The target is an SDR family NAD(P)-dependent oxidoreductase from Paenibacillus.

Target sequence: MIRTFAPVIEKNGGGSILNILSVLSWINIGEGGAYSAAKCAQWEVTKALRLELAAKNVRVAGLHVAFIDTDMTAGIHAPKLSPKDISRTAIDGIEADLYEIVADATSREVQQGLAGGVPSLYPHLFQ

Starting binder sequence: QISFDELLEQIPELNFQNVQSIVISGNRIYAKSGNEGVRLVADVDEEEEEEEEDEDDEEEIREILREQLLPVLEPLLEQEQQAFLQ

Predicted complex (target, then binder):
Amino acid sequence: MIRTFAPVIEKNGGGSILNILSVLSWINIGEGGAYSAAKCAQWEVTKALRLELAAKNVRVAGLHVAFIDTDMTAGIHAPKLSPKDISRTAIDGIEADLYEIVADATSREVQQGLAGGVPSLYPHLFQ
Amino acid sequence: QISFDELLEQIPELNFQNVQSIVISGNRIYAKSGNEGVRLVADVDEEEEEEEEDEDDEEEIREILREQLLPVLEPLLEQEQQAFLQ
Repeated sequence: MIRTFAPVIEKNGGGSILNILSVLSWINIGEGGAYSAAKCAQWEVTKALRLELAAKNVRVAGLHVAFIDTDMTAGIHAPKLSPKDISRTAIDGIEADLYEIVADATSREVQQGLAGGVPSLYPHLFQ
Repeated sequence: QISFDELLEQIPELNFQNVQSIVISGNRIYAKSGNEGVRLVADVDEEEEEEEEDEDDEEEIREILREQLLPVLEPLLEQEQQAFLQ
């Protein structure tokens, strides 16, 4: 679907695609592993499209978020951002030509931990 | 040899139809929600009438598109959170 729309964007002189992903593209929390597996796969496809479509002047970015403040998350006692704040961050990231837009501190911490590998991401396994 | 398009269609386990996306092309914003196709959700140049070109029109259009991205993204983020909690 997104790939078949790329020729239209190219004819218009280029453009941007933003895929809504998750911090769970990068880490698993033990529960909801099917969601994380799907987001990981969507992130892999995002990276592949990013490389393929660059020659067509089509930029492909991923938006990574942790918890969003909605009625559905009212019982979750973790840091959350409003959909409005996340949207503004995404818009700023698109305008800044970012390929990976990291919407919250949790997602940023996980992203930074990728370079440290399993001990960085899963320190509880080493105690 | 197989193209990326053919590869993606031939590996169902990499099903990406559920990814939510925003597409910005020219003066238009499109959205993809879940399994639905790409839909036009905002068009700053709503009329097809030919316009006399003003030197400031592109900057105004770009700023209006920026303002229209916000109401498009918010519902997609709410839908994403609902999918995560399921």

Every structure, and every gain, loss or tie described here, is a computed estimate rather than a measurement.

## Positions 69 and 84

In the binder's second helix, Leu69 rests on target Ile91, and Phe84 on target Leu24, Tyr35 and Phe67. Do Leu69→Tyr and Phe84→Leu make a better or a worse predicted binder?

A far worse one, with no reliable pose. Tyrosine may crowd its site, or leucine may underfill the aromatic patch, but the two effects cannot be separated.

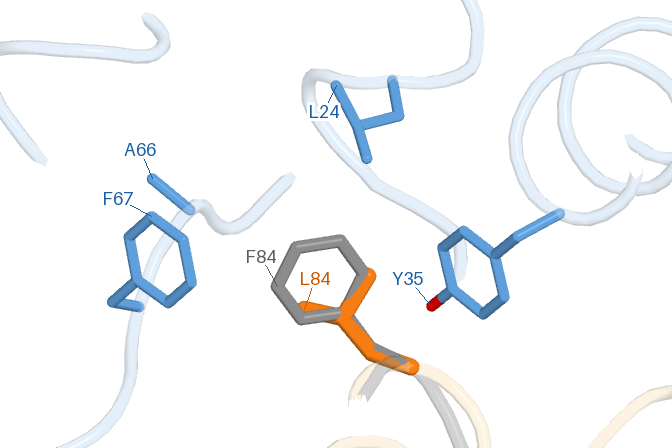
Phe84→Leu beside target Leu24, Tyr35 and Phe67, with the old side chain gray, the new one orange and target residues blue. Here and below, any dashes link polar atoms that lie close in one sampled model; a bond that most other predictions lack is treated as absent in the text.

## Positions 4 and 5

In the first helix, Phe4 grazes target Arg3 and Asp5 forms a salt bridge with it. What is the call on Phe4→Arg with Asp5→Glu: keep, cut or indifferent?

Cut; predicted binding worsens sharply, and the binder cannot be placed with confidence. Glutamate preserves the negative charge, so repulsion between the new arginine and target Arg3 is one plausible cause.

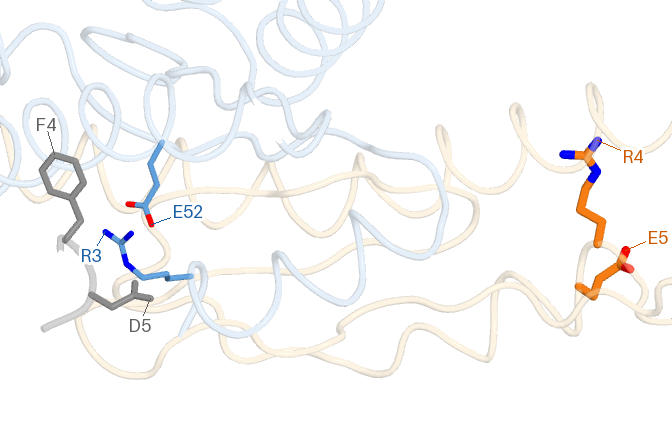
Phe4→Arg and Asp5→Glu near target Arg3 and Glu52, laid onto the earlier pose.

## Positions 14, 24 and 38

Leu14 brushes target Ala41, and Val38 touches target Phe5. Ile24, in the first strand, pairs its backbone with target Ser16 and leans on target Ile94. Do Leu14→Tyr, Ile24→Gln and Val38→Tyr reduce the predicted hold?

No, the modelled hold is about the same. Gln24 gives up Ile94 but retains the backbone bond, which needs no particular side chain. Tyr38 reaches target Ile2 as well as Phe5, perhaps compensating, while Tyr14 only skims target Ala38.

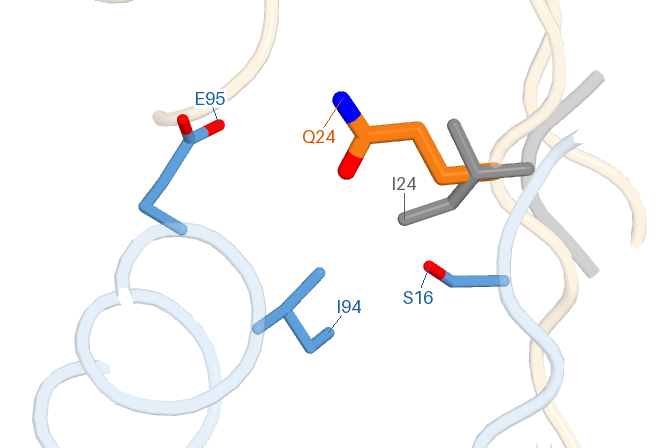
Ile24→Gln beside target Ser16, Ile94 and Glu95.

## Positions 19, 23 and 78

Val19 meets target Asn19 and Gln42, Val23 meets target Phe5, Ile9 and Ile17, and Glu78 meets target Pro83. If the binder carried Val19→Ala, Val23→Ile and Glu78→Ile, would predicted binding get stronger?

No, it is expected to stay about level. Each new side chain has the same partners as the old, suggesting that these sites allow some latitude.

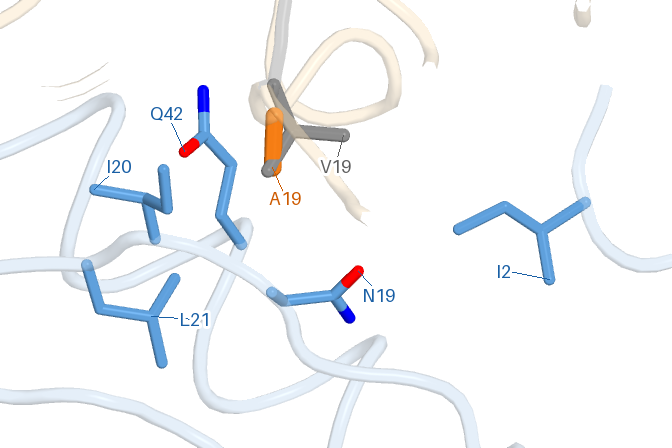
Val19→Ala beside target Asn19 and Gln42.

## Positions 76 and 80

Leu76 and Glu80 both lie against target Ile20. Glu80 also hydrogen-bonds to target Tyr35 and forms a salt bridge with target Lys39. Does a mutant with Leu76→Ile and Glu80→Gln lose or gain predicted affinity?

Neither, by this estimate, although the pose shifts. Ile76 stays on Ile20. Uncharged Gln80 loses the salt bridge but keeps the Tyr35 bond, adds one to the backbone of target Leu21 and touches target Phe67. Those additions may offset the missing charge.

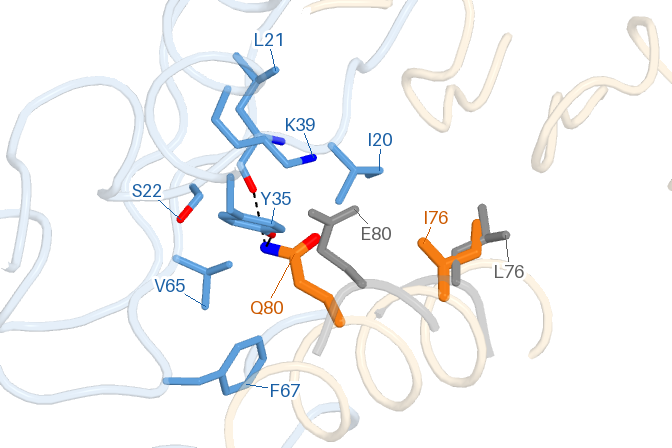
Leu76→Ile and Glu80→Gln among target Ile20, Leu21, Tyr35, Lys39 and Phe67.

## Positions 10 and 25

Gln10, in the first helix, has no steady target partner. Ser25, in the first strand, touches target Ile9 and hydrogen-bonds to target Asn12. How do Gln10→Leu and Ser25→Phe affect the modelled bound state?

It is predicted to be stabilised, and this mutant becomes the running best. The pose shifts, with Leu10 settling on target Leu53 and Lys56, binder Ile2 also reaching Lys56, and binder Leu14 reaching target Leu49. Phe25 only grazes target Gly14 and Gly15. New nonpolar packing along the first helix is a likely explanation, though neither substitution is tested alone.

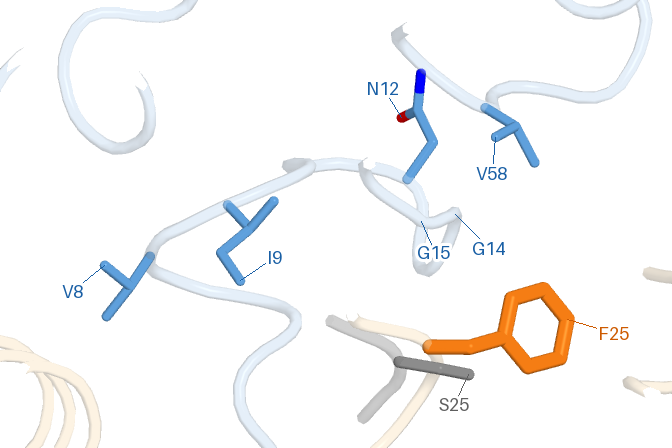
Ser25→Phe beside target Ile9, Asn12, Gly14 and Gly15.

## Positions 22 and 80

Ile22 pairs its backbone with target Leu18, while Glu80 still engages target Ile20, Tyr35 and Lys39. Do Ile22→Val and Glu80→Ala turn the running best into a better or a worse predicted binder?

A much worse one, lacking a dependable pose. Alanine can make neither the salt bridge nor the side-chain hydrogen bonds available to glutamine, which may explain the drop. The smaller valine could also contribute.

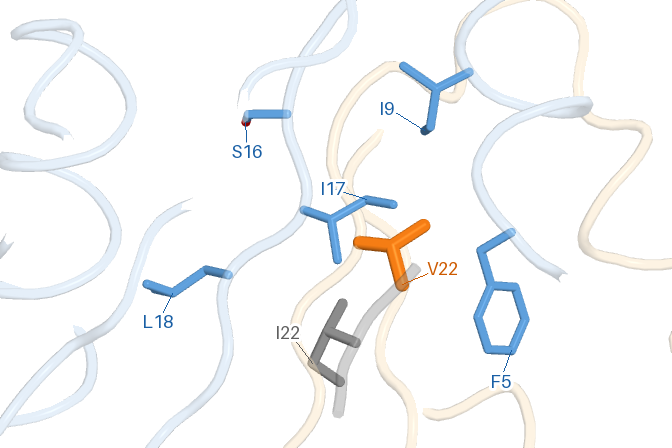
Ile22→Val beside target Ser16, Ile17 and Leu18.

## Positions 11, 74 and 80

Ile11 sits on target Leu49, Glu74 on target Pro83 and Lys84, and Glu80 bonds to target Tyr35 and Lys39. Should Ile11→Thr, Glu74→Asp and Glu80→Lys be kept, cut or treated with indifference?

Cut; computed binding falls steeply and no convincing pose emerges. Lys80 would bring a positive charge up to target Lys39, and Thr11 would make a nonpolar contact more polar. Either could be costly.

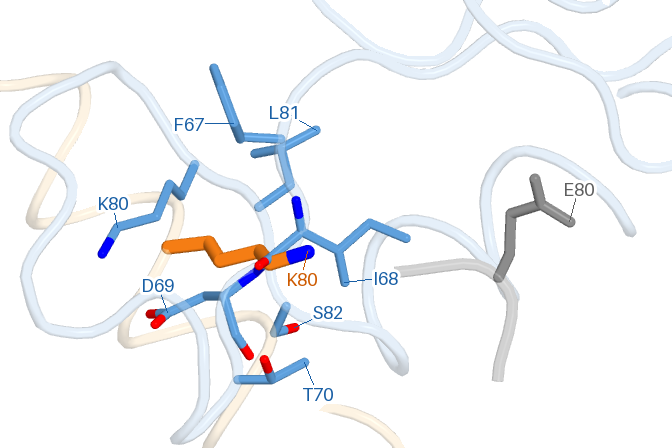
Glu80→Lys laid onto the earlier pose, with target Phe67, Ile68 and Asp69 among the residues drawn.

## Positions 20 and 51

Gln20, just before the first strand, pairs its backbone with target Ile20 and lies against it. Glu51, in a loop, has no lasting target contact. Do Gln20→Glu and Glu51→Gln loosen the predicted hold?

Yes, the modelled hold is reduced. Glu20 keeps the same contacts and Gln51 remains unengaged, but binder Leu77 loses touch with target Ile20. A charge beside that hydrophobic side chain is probably unfavorable.

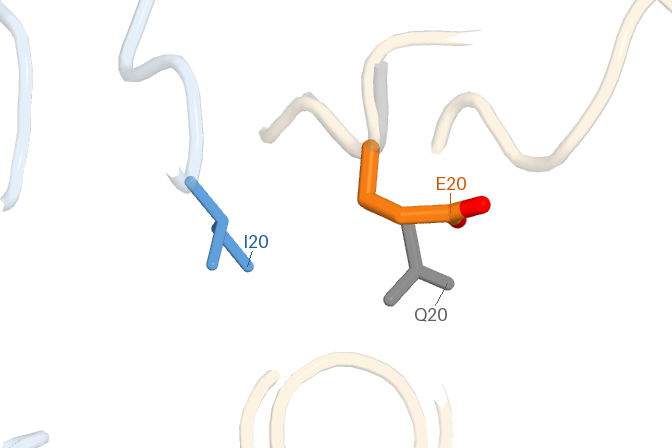
Gln20→Glu beside target Ile20.

## Positions 14, 50 and 77

Leu14 rests on target Leu49, and Glu50 has no steady partner. Leu77 nestles among target Ile20, Ile68, Pro83, Ile86 and Ser87. With Leu14→Asp, Glu50→Gln and Leu77→Arg, would predicted binding get stronger?

No, it is expected to weaken greatly, and the pose becomes uncertain. Two of these substitutions put charges on largely nonpolar surfaces, where shedding water is likely to cost more than it returns.

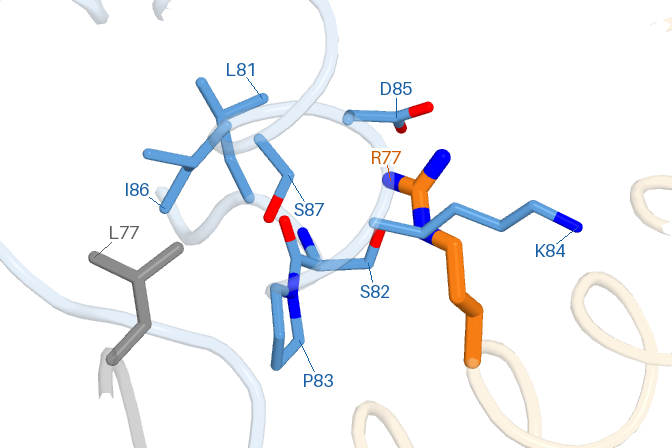
Leu77→Arg laid onto the earlier pose, near target Pro83, Ile86 and Ser87.

## Positions 20, 70 and 80

Gln20 lies along target Ile20, Leu70 touches target Lys84, and Glu80 contacts target Ile20, Tyr35 and Lys39. Does a mutant with Gln20→Leu, Leu70→Ile and Glu80→Asp lose or gain predicted affinity?

It gains predicted affinity and becomes the running best, carrying Leu10 and Phe25 with it. Leu20 retains the backbone bond and offers Ile20 a nonpolar neighbor, while Ile70 moves to target Ser87. The shorter Asp80 keeps both polar bonds and also presses against Tyr35, as does binder Ala83. A snugger fit here may be the reason, but the credit belongs to the set.

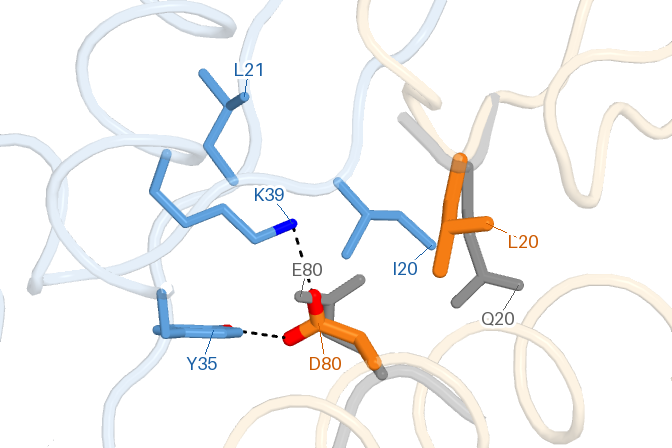
Gln20→Leu and Glu80→Asp among target Ile20, Leu21, Tyr35 and Lys39.

## Positions 65 and 81

In the second helix, Leu65 touches target Ile9, and Gln81 touches target Ile68 and Thr73. What do Leu65→Ile and Gln81→Ala do to the modelled bound state?

Its predicted stability is essentially unaltered. Ile65 switches to target Phe5, and Ala81 keeps Ile68 but loses Thr73. Binder Phe84 picks up target Ile76, so the small changes may cancel.

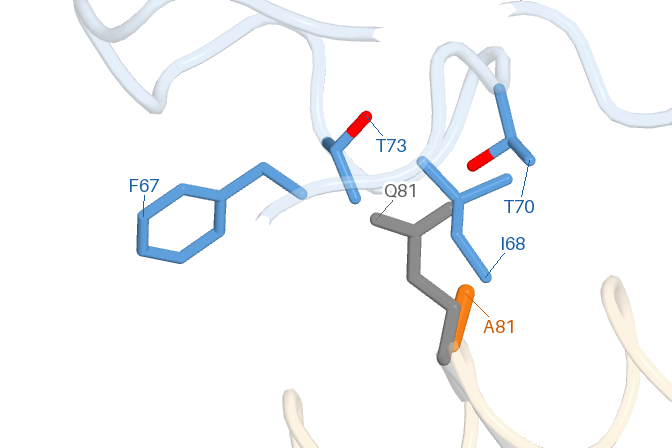
Gln81→Ala beside target Ile68 and Thr73.

## Positions 14, 16 and 22

Leu14 lies on target Leu49, Phe16 now has no steady contact, and Ile22 pairs with the backbone of target Leu18. Do Leu14→Tyr, Phe16→Pro and Ile22→Leu give a better or a worse predicted binder?

A worse one. Pro16 reaches target Gln42 and Val45, and Leu22 adds packing on Leu18. However, Tyr14 loses Leu49, binder Glu13 leaves Val45, and binder Asn18 loses its backbone bond to Gln42. Proline may distort the first helix. Tyr14 was tolerated earlier, but that was before this position packed on Leu49.

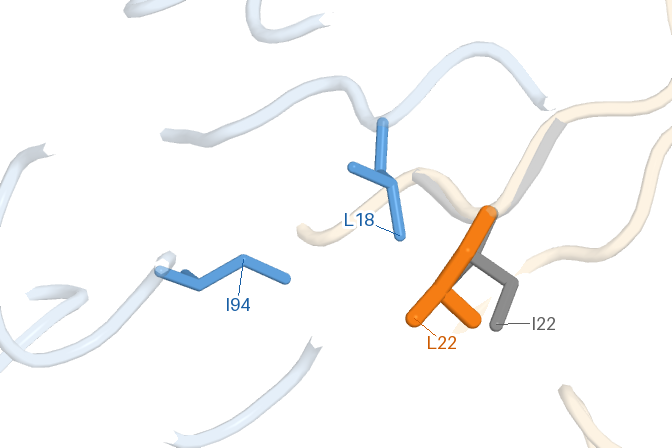
Ile22→Leu beside target Leu18 and Ile94.

## Positions 23, 25 and 80

Val23 touches target Ile17, Phe25 covers target Gly14, and Asp80 engages target Ile20, Tyr35 and Lys39. What is the verdict on Val23→Phe, Phe25→Arg and Asp80→Glu: keep, cut or indifferent?

Cut; predicted binding is far poorer. Phe23 still meets Ile17, Arg25 scarcely reaches Gly14, and Glu80 keeps its polar bonds but no longer packs on Tyr35. Binder Ile2 and Leu10 come away from the target. Since glutamate served at 80 in earlier designs, the strand substitutions seem likelier causes, perhaps by displacing the first helix.

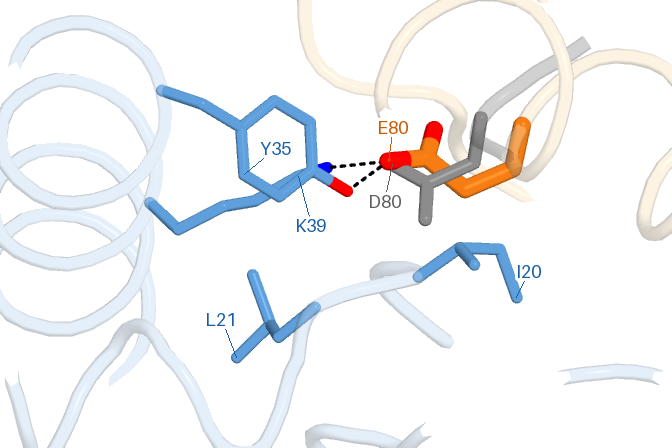
Asp80→Glu among target Ile20, Tyr35 and Lys39.

## Positions 66 and 77

Arg66 lies on target Ile91 and forms salt bridges with target Asp92 and Glu95. Leu77 contacts target Ile20, Ile68, Pro83 and Ile86. Do Arg66→Ala and Leu77→Ile reduce the predicted hold?

No, the computed hold is about the same. Ala66 loses the salt bridges and only brushes Ile91, while Ile77 sits on target Pro83, Ile86 and Ser87. The bridges may be worth little, as is common for ion pairs exposed to water, or new contacts elsewhere may compensate.

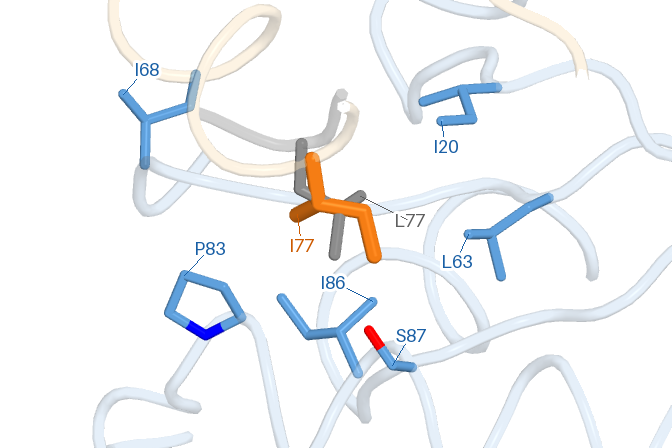
Leu77→Ile among target Ile20, Ile68, Pro83, Ile86 and Ser87.

## Positions 25 and 77

Phe25 rests on target Gly14, and Leu77 among target Ile20, Ile68, Pro83 and Ile86. If the binder carried Phe25→Trp and Leu77→Phe, would predicted binding get stronger?

No, it is expected to remain comparable. Trp25 reaches target Gly15 and Val58, and Phe77 keeps Ile20, Ile68 and Ile86. Both sites seem to accept a larger hydrophobic group, with no evident benefit.

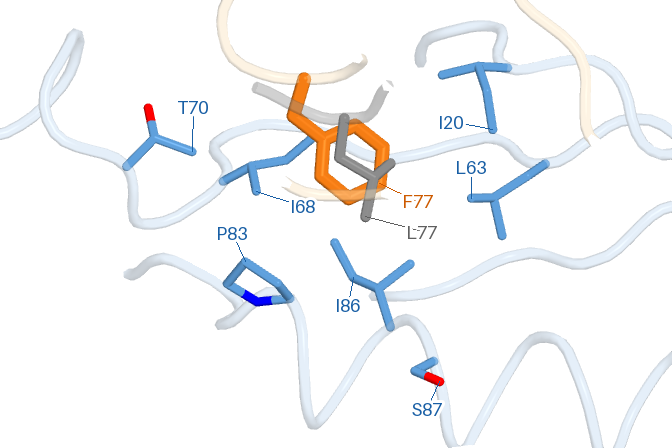
Leu77→Phe among target Ile20, Ile68, Pro83 and Ile86.

## The overall best design

The best design carries Gln10→Leu, Gln20→Leu, Ser25→Phe, Leu70→Ile and Glu80→Asp. It is predicted to bind far better than the starting binder, through a confidently modelled interface.

Final sequence: QISFDELLELIPELNFQNVLSIVIFGNRIYAKSGNEGVRLVADVDEEEEEEEEDEDDEEEIREILREQLIPVLEPLLEQDQQAFLQ

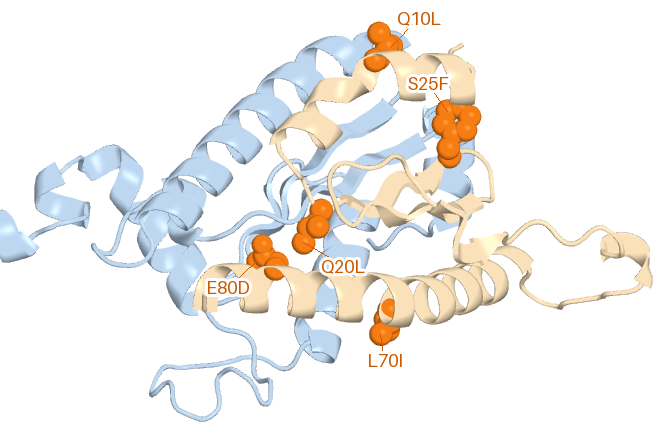
The final complex, with the target pale blue, the binder pale orange and side chains that differ from the start as orange spheres.

## What does this target want from a binder?

The predictions favor a strand that pairs through binder positions 20, 22 and 24 with the backbone of target Ile20, Leu18 and Ser16, supported by hydrophobic packing from two helices. In the first helix, they favor aliphatic side chains at 7, 10, 11 and 14, facing the target surface around Leu49 and Leu53. Along the strand, they favor leucine at 20, isoleucine at 22, valine or isoleucine at 23 and an aromatic at 25.

In the second helix, they favor leucine, isoleucine or phenylalanine at 77, with Leu69 and Phe84 retained. Position 80 suits a hydrogen-bond acceptor facing target Tyr35 and Lys39: aspartate appears in the best design, and glutamate or glutamine can serve. The Arg66 salt bridges look dispensable.

The predictions disfavor mutants with charges at 14, 20, 25 or 77, arginine at 4, proline at 16, phenylalanine at 23, or alanine or lysine at 80. Each was tried alongside other substitutions, so these individual preferences remain inferences.